The target is a C-type lysozyme inhibitor domain-containing protein from Enterobacterales, possibly just one domain of it. The binder is a 118-residue nanobody.

Target sequence: MRLWGGLVALLMLSPVQAQALSTFTLQCAGRSVMQVSLMGGGMITMAWSGQFYVGHEGGQRHLASGDAVRWFQLQNGDELWRDKARGRDFIAYAGSGRLTPCQAGAEQELKVQPLPRVPG

Starting nanobody: QVQLQESGGGLVQAGGSLRLSCAASAAIFRNSVMGWYRQAPGKERAAAAAATPGGNTIAADSVKGRFTISRDNAKNTVYLQMNSLKPEDTAVYYCAAFTFGGTLTAYWGQGTQVTVSS

Modelled complex:
């Protein structure tokens, strides 16, 4: 018998903080420079040369090295693999079956507007 | 100043349907990616669906095939049709707009509660 009375602490998940929103450029071989935006809650956009796609973060992936990375699937079939800890970004172009290294520019934090006030 | 206004939440039995609406001002809506996010008790806010100004849409895997986002540019309104609702869909649903106009800016609604009883 486990007498481990789960301390169901009153977990006041205090105000849920939307994930930080950010944007950065991404230069990948075979594509013009892209603007990538992380829009919180796992949502991402990529834009380049008049193209604009939305995507979402999926489950964590692992590089061949075993390193864990964030993984995003775009609606056009592209994937973004982000190893921010080591400053490495990769794109898998739809259908290519391989990761292409990319160079990310400086990441800029986005303004977050407050929620609208409740009408009186 | 009203930025985003959600409506359509409520209590519904499992297997039922609800339709959420989010109206925005034209200035916010026109060049924005419009999204629906949800936050269940004890969980992080997560994207459920999004629609680009050009009409492309995506839905999170957890709701694919059950939730459909649509966007009416003439009314500056985005909708979330939620079918085959499950108790795990219980959450506060937020409308969000991500506006591209010099600076990428995020706007959030106040949220509307959806409760799915078993």
């Amino acid at each position: 018998m486990r007498l481990w009375g789960g301390l169901v602490a009153l977990l006041m998940l205090s105000p849920v903080q939307a994930q930080a929103l950010s944007t950065f450029t991404l230069q990948c071989a075979g594509r013009s420079v892209m603007q990538v935006s992380l829009m919180g809650g796992g949502m991402i956009t990529m834009a380049w040369s008049g193209q604009f796609y939305v995507g979402h973060e999926g489950g964590q992936r692992h590089l061949a090295s075993g390193d864990a990375v964030r993984w995003f699937q775009l609606q056009n079939g592209d994937e973004l693999w982000r190893d921010k800890a080591r400053g490495r970004d990769f794109i898998a172009y739809a259908g290519s079956g391989r990761l292409t290294p990319c160079q990310a520019g400086a990441e800029q934090e986005l303004k977050v507007q407050p929620l609208p006030r409740v009408p009186g | 100043q009203v930025q985003l206004q959600e409506s359509g939440g409520g209590l519904v039995q499992a297997g039922g349907s609800l339709r959420l609406s989010c109206a925005a001002s034209a200035a916010i809506f026109r060049n924005s990616v419009m999204g629906w996010y949800r936050q269940a008790p004890g969980k992080e806010r997560a994207a459920a669906a999004a629609a680009t100004p050009g009409g492309n849409t995506i839905a999170a895997d957890s709701v694919k095939g059950r939730f459909t986002i649509s966007r009416d540019n003439a009314k500056n309104t985005v909708y979330l049709q939620m079918n085959s609702l499950k108790p795990e869909d219980t959450a506060v649903y937020y409308c969000a707009a991500f506006t591209f106009g010099g600076t990428l800016t995020a706007y959030w609604g106040q949220g509307t509660q959806v409760t799915v009883s078993s």

The site lies mostly on the target's strands, taking in M39, M43, the run from F52 to H56, and a separate stretch around Q113. Numbering is sequential along each chain and follows no antibody scheme. All structures and binding outcomes here are computed, not measured. Each trial makes one mutation in the template, the best nanobody so far, which is replaced only when a variant improves on it.

Q: In the binder's CDR3 loop, A106 forms backbone hydrogen bonds with target K111 and Q113. What does A106R do to binding?

A: It is predicted to impair binding. The variant cannot be placed reliably, so its contacts are unknown. A long, charged side chain may be hard to accommodate where the two backbones run so close.

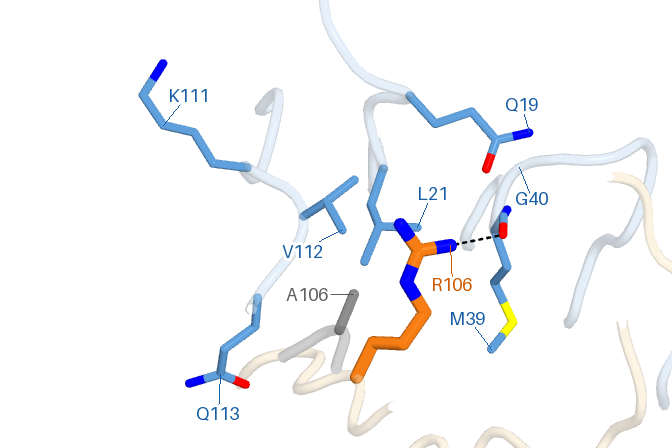
A106R near target M39, K111 and Q113, with the old side chain gray, the new one orange and target residues blue. Only one of the repeated predictions is pictured each time, with dashes for its possible hydrogen bonds; the description keeps to bonds found in a majority of the models.

Q: Binder L104, also in CDR3, rests against target L110. Would the L104Y variant lose grip?

A: No, its predicted grip stays about the same, and the template keeps leucine. The modelled arrangement is uncertain, but tyrosine's ring could plausibly supply a similar nonpolar surface.

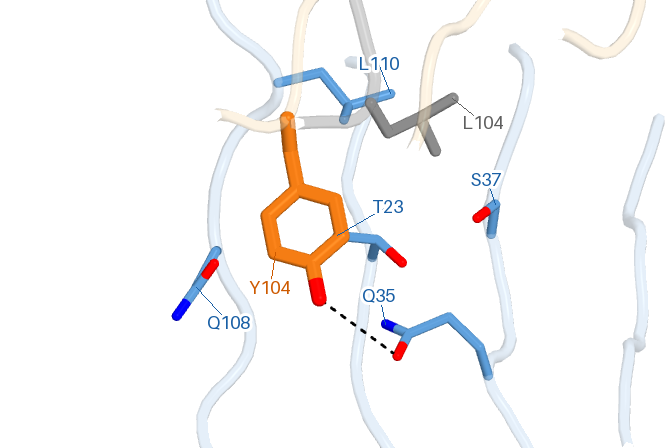
L104Y with target T23, Q35 and L110.

Q: In CDR2, binder I58 lies against target V54, G55 and H56. True or false: I58P strengthens binding.

A: False; predicted binding gets weaker. No dependable structure shows why. Proline restricts the backbone and lacks an amide hydrogen, so it may distort this part of the nanobody.

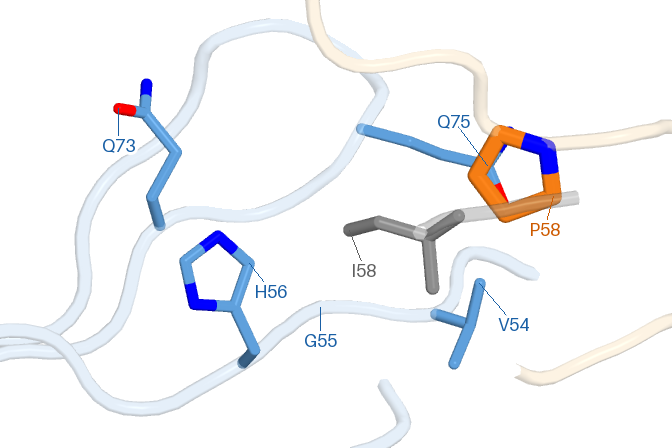
I58P laid onto the template's pose, beside target V54, G55 and H56.

Q: Binder F98, in CDR3, touches target M39 and M43. How does F98V affect binding?

A: It leaves computed binding essentially unchanged. Where the valine would sit is unclear, but the result suggests that these methionines do not require an aromatic partner.

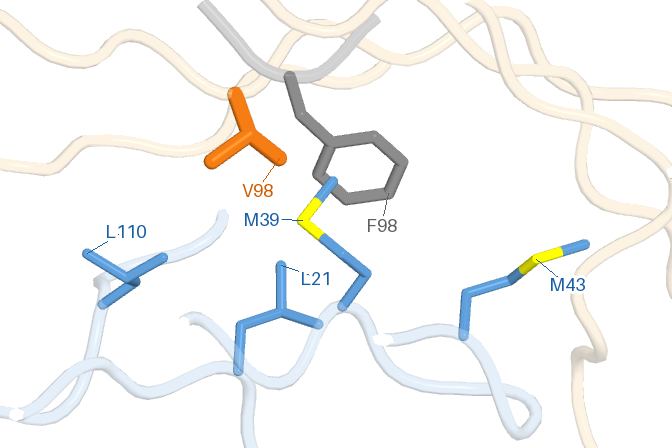
F98V with target L21, M39, M43 and L110.

Q: A106K puts lysine where the binder's alanine pairs with the backbone of target K111 and Q113. Would this variant lose grip?

A: Yes, its grip is expected to loosen. The new contacts are unresolved. Lysine is long and positive like arginine, and may meet the same difficulty in burying its charge.

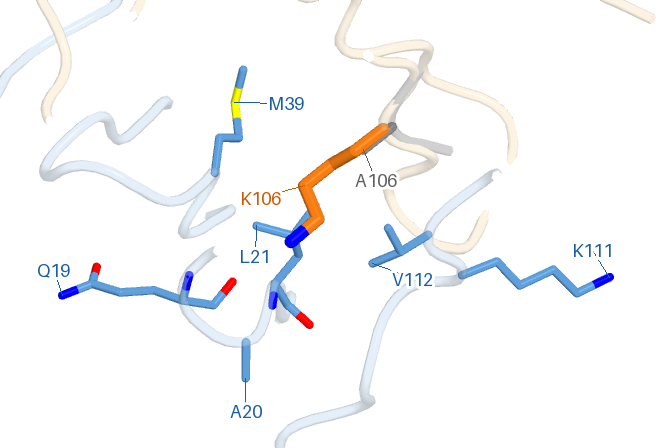
A106K superimposed on the template's pose, near target M39, K111 and V112.

Q: I58V removes one carbon from the binder side chain that meets target V54, G55 and H56. True or false: this strengthens binding.

A: False; modelled binding is essentially unchanged, so isoleucine stays. Valine still reaches target V54 and G55 but misses H56, while binder A47 gains packing against target G41. A branched, nonpolar residue of either size seems adequate.

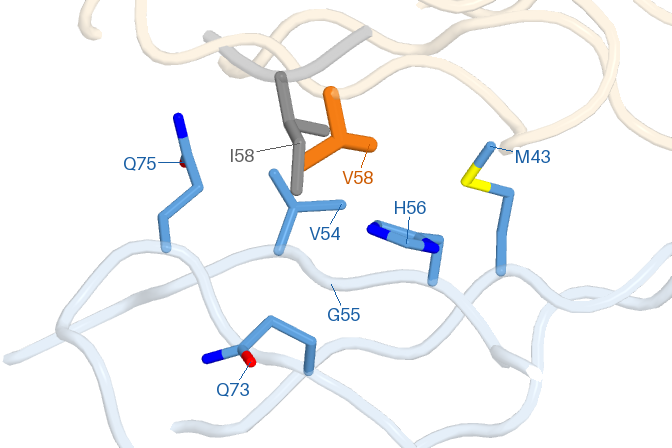
I58V beside target V54, G55 and H56.

Q: Binder T52, in CDR2, sits against target V54. What does T52Y do to binding?

A: It weakens predicted binding. The complex is too uncertain to give new contacts, though tyrosine may simply be too bulky for the space threonine occupies.

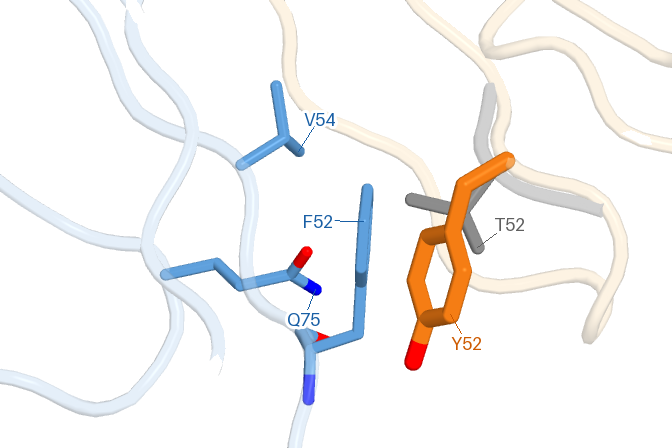
T52Y laid onto the template's pose, with target F52, V54 and Q75.

Q: F98L replaces the binder ring touching target M39 and M43 with leucine. Would the variant lose grip?

A: No, its predicted grip tightens, and F98L joins the template. Leucine keeps the contact with M39 and gives up M43. Elsewhere, binder Q3 gains a hydrogen bond to the backbone of target P116, and binder L104 meets target T23. Leucine, less bulky than phenylalanine but longer than valine, may let the surfaces settle together while still reaching M39.

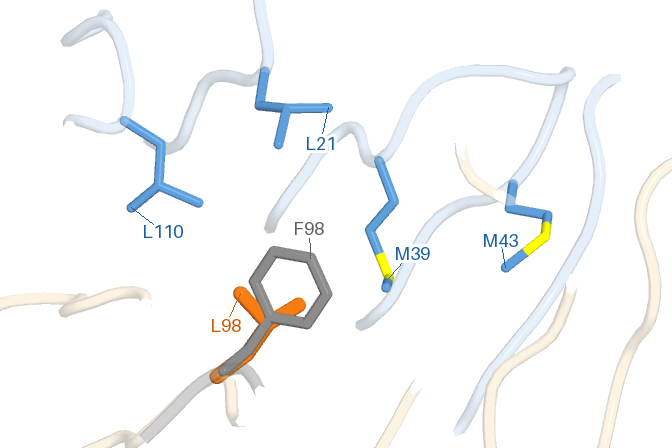
F98L among target L21, M39, M43 and L110.

Q: In this template, binder P53 of CDR2 leans on target F52. True or false: P53R strengthens binding.

A: False; binding is computed to weaken. With no trustworthy placement for the variant, the cause is a guess. Proline often stacks well against aromatic rings, and a flexible, charged arginine may not reproduce that fit.

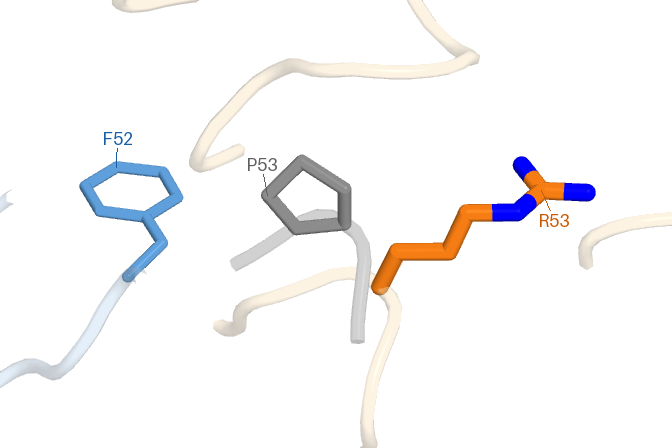
P53R next to target F52.

Q: P53L swaps the same binder proline, against target F52, for a nonpolar leucine. What happens to binding?

A: Predicted binding suffers greatly. Again the contacts cannot be established. Since charged and nonpolar replacements both do worse, proline's compact shape or its restraint of the loop probably matters.

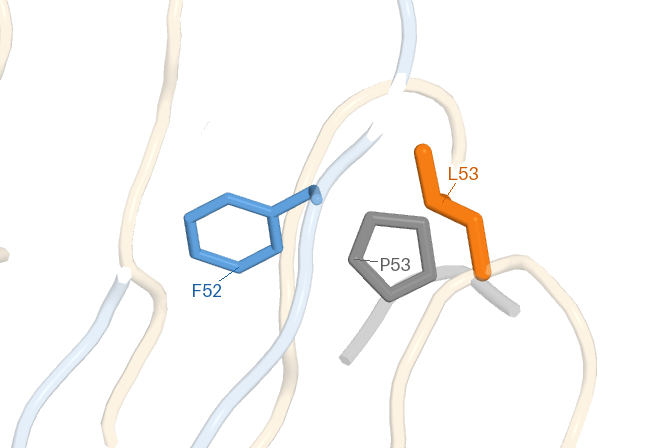
P53L next to target F52.

Q: Binder F100, in CDR3, contacts target Q35 and F52. Would the F100Y variant lose grip?

A: No, its modelled grip becomes much tighter, and F100Y is carried forward with F98L. Tyrosine keeps both contacts, adds target A47 and forms a hydrogen bond to target T45. Binder A50 also gains target M39, while binder Y37 and E44 lose target L21 and A18, respectively. The likely benefit is that the added hydroxyl finds a polar partner without sacrificing the ring's packing.

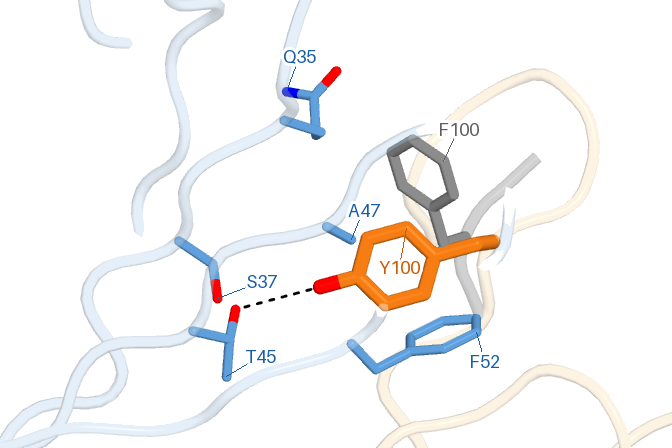
F100Y with target Q35, T45, A47 and F52.

Q: Binder N56, in CDR2, only grazes target F52, Y53, V54 and Q75. True or false: N56D strengthens binding.

A: False; predicted binding gets weaker. Aspartate stays loosely in touch with all but V54, and binder A50 loses target M39. In this template the new charge may lack a compensating partner, although such faint contacts explain little.

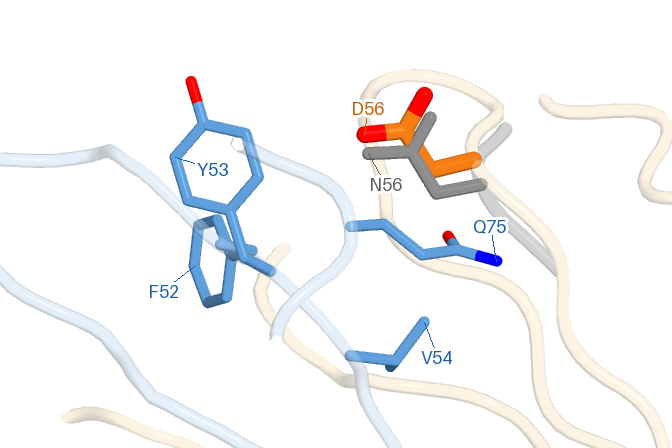
N56D near target F52, Y53, V54 and Q75.

Q: Binder A106 now touches target L110 and V112 and pairs with the backbone of Q113. What does A106D do to binding?

A: It is predicted to impair binding severely. The nanobody shifts, and aspartate makes no consistent contact with the target. Binder Q1 loses target V118 and G120, and binder Q3 loses target L115. Binder Y37 regains target L21 and binder Y100 bonds to the backbone of target V33, apparently without making up the loss. Charge of either sign seems unwelcome in the nonpolar surroundings of position 106.

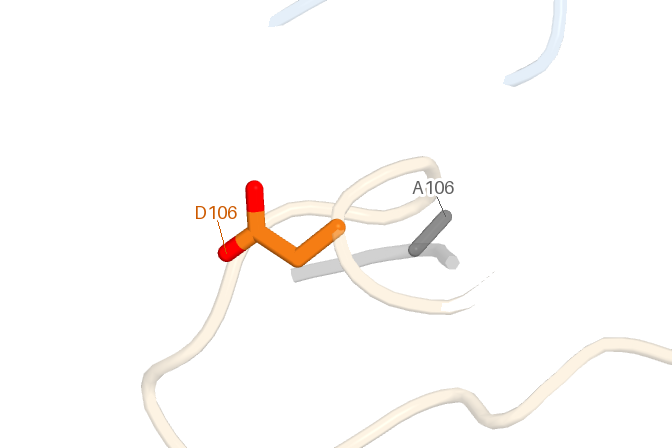
A106D, with the template laid onto the variant's pose and no target residue close enough to draw.

Q: Binder Y100 fits against target Q35, A47 and F52 and hydrogen-bonds to T45. Would Y100V cost the nanobody its grip?

A: Yes, the computed grip loosens sharply. No reliable complex emerges, but valine has neither ring nor hydroxyl, so it probably forfeits much of the packing along with the hydrogen bond.

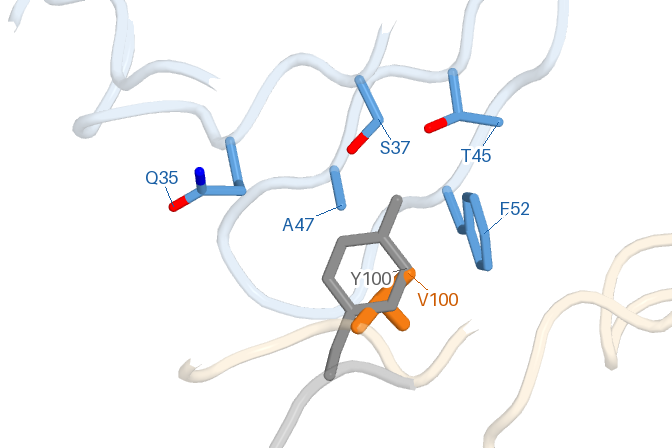
Y100V with target Q35, T45, A47 and F52.

Q: In CDR1, binder N31 just brushes target F52. True or false: N31I strengthens binding.

A: False; binding is expected to weaken. Isoleucine makes the same marginal contact. Meanwhile, binder Q1 loses target V118 and G120, and binder Q3 loses its hydrogen bond to target P116. The local contacts do not explain these changes.

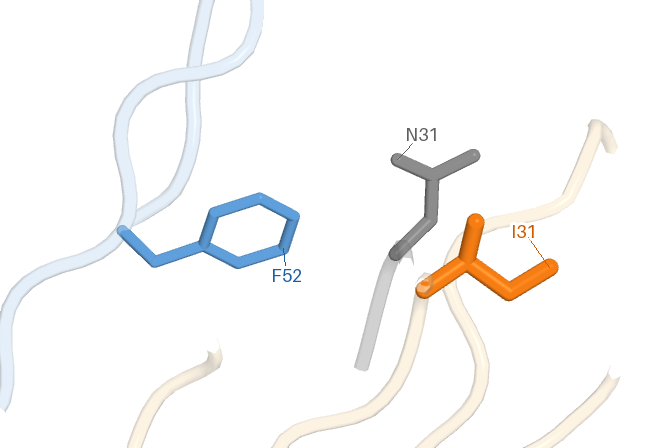
N31I near target F52.

Q: Y100K replaces the binder tyrosine that bonds to target T45 and touches Q35, A47 and F52. How does it affect binding?

A: It greatly reduces predicted binding. The lysine's position is uncertain. It has reach and can donate hydrogen bonds, but a flexible, charged chain is probably a poor substitute for a flat, neutral ring.

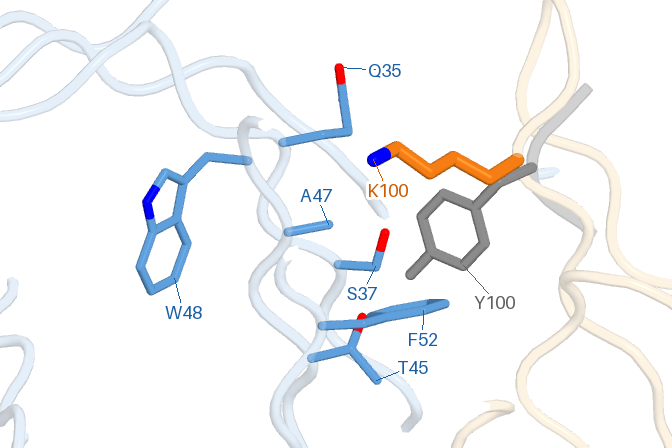
Y100K among target Q35, T45, A47 and F52.

Q: Binder A106 lies against target L110 and V112, its backbone bonded to Q113. Would the A106L variant lose grip?

A: No, its grip is predicted to tighten, and A106L enters the template. Leucine retains those contacts, reaches target M39 and restores the backbone pairing with target K111. Binder L98 gains target T45, binder T105 gains target K111, and binder W108 pairs with the backbone of target Q113. Binder Q1 gives up target V118 and G120, and binder Q3 its bond to target P116.

Leucine appears to fill a nonpolar space and steady the neighboring backbones. That points to charge more than size as the trouble with arginine and lysine, although those trials use an earlier template.

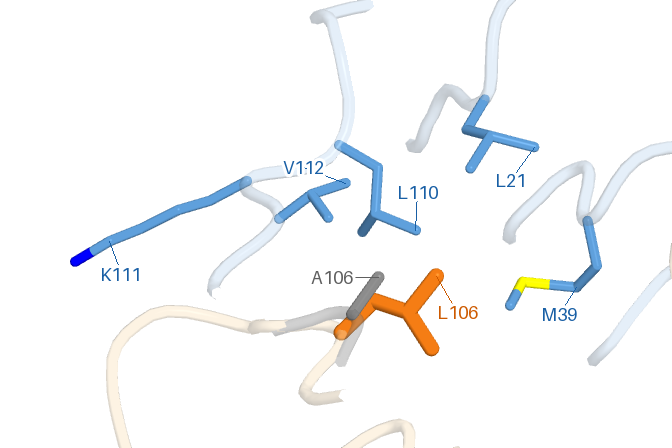
A106L with target M39, L110, K111 and V112.

Q: In the updated template, binder N56 rests on target Y53. True or false: N56D strengthens binding in this setting.

A: False; computed binding is essentially unchanged, and asparagine stays. Aspartate trades Y53 for contact with target Q75 and a hydrogen bond to the backbone of target V54. That bond may offset the cost of the charge, which would explain why the same mutation fares differently in two templates.

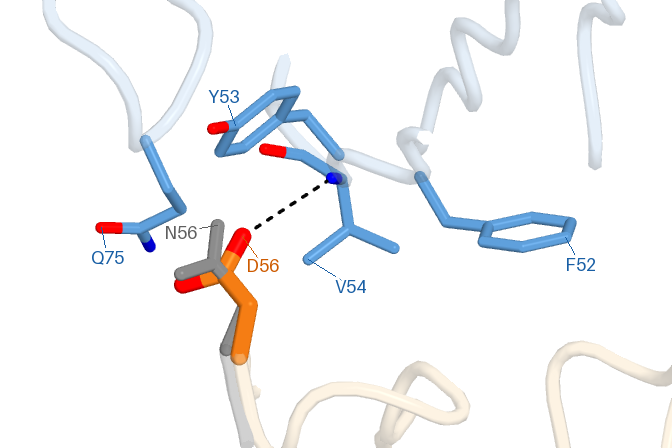
N56D beside target F52, Y53, V54 and Q75.

Q: Binder L104 now contacts target T23, Q35 and L110. What does L104R do to binding?

A: It strongly impairs modelled binding. Arginine keeps T23 and Q35 but loses L110. Binder L98 also loses target T45, and binder L106 loses target M39. Since tyrosine is tolerated here in the starting design, charge is a likelier cause than bulk alone, perhaps unsettling the neighboring leucines.

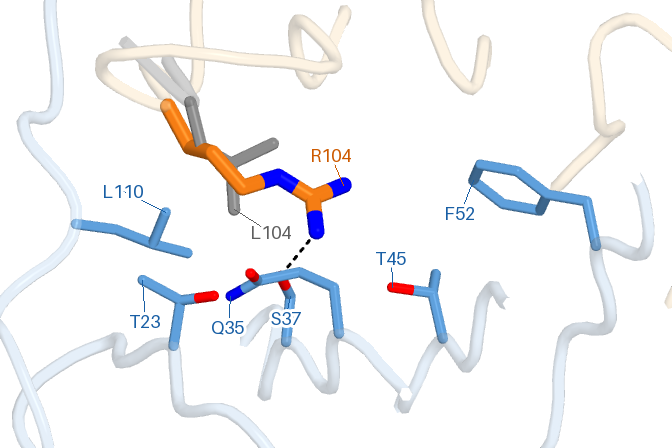
L104R with target T23, Q35, T45 and L110.

The best design overall carries F98L, F100Y and A106L. It is predicted to bind far better than the starting nanobody, and its interface is modelled with confidence.

Final nanobody: QVQLQESGGGLVQAGGSLRLSCAASAAIFRNSVMGWYRQAPGKERAAAAAATPGGNTIAADSVKGRFTISRDNAKNTVYLQMNSLKPEDTAVYYCAALTYGGTLTLYWGQGTQVTVSS

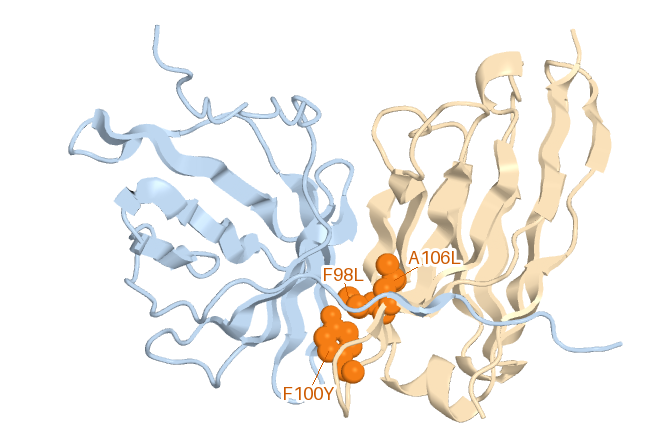
The final complex, with the target pale blue, the binder pale orange and the side chains of F98L, F100Y and A106L as orange spheres.

Against this target, the predictions favor a CDR3 that combines nonpolar packing with backbone pairing. Leucines at binder positions 98, 104 and 106 gather around target L110, with 98 and 106 also reaching M39. The backbones of binder L106 and W108 bond along target K111, Q113 and L115. Binder position 100 does best with tyrosine, which packs against target Q35, A47 and F52 and hydrogen-bonds to T45.

In CDR2, the predictions favor keeping threonine at 52 and proline at 53 against target F52, and isoleucine or valine at 58 against target V54 and G55. They give no reason to adopt aspartate at binder position 56. In the binder, they argue against either charge at 106, arginine at 104, loss of the ring at 100, a bulky ring at 52, replacing proline at 53, proline at 58 and isoleucine at 31.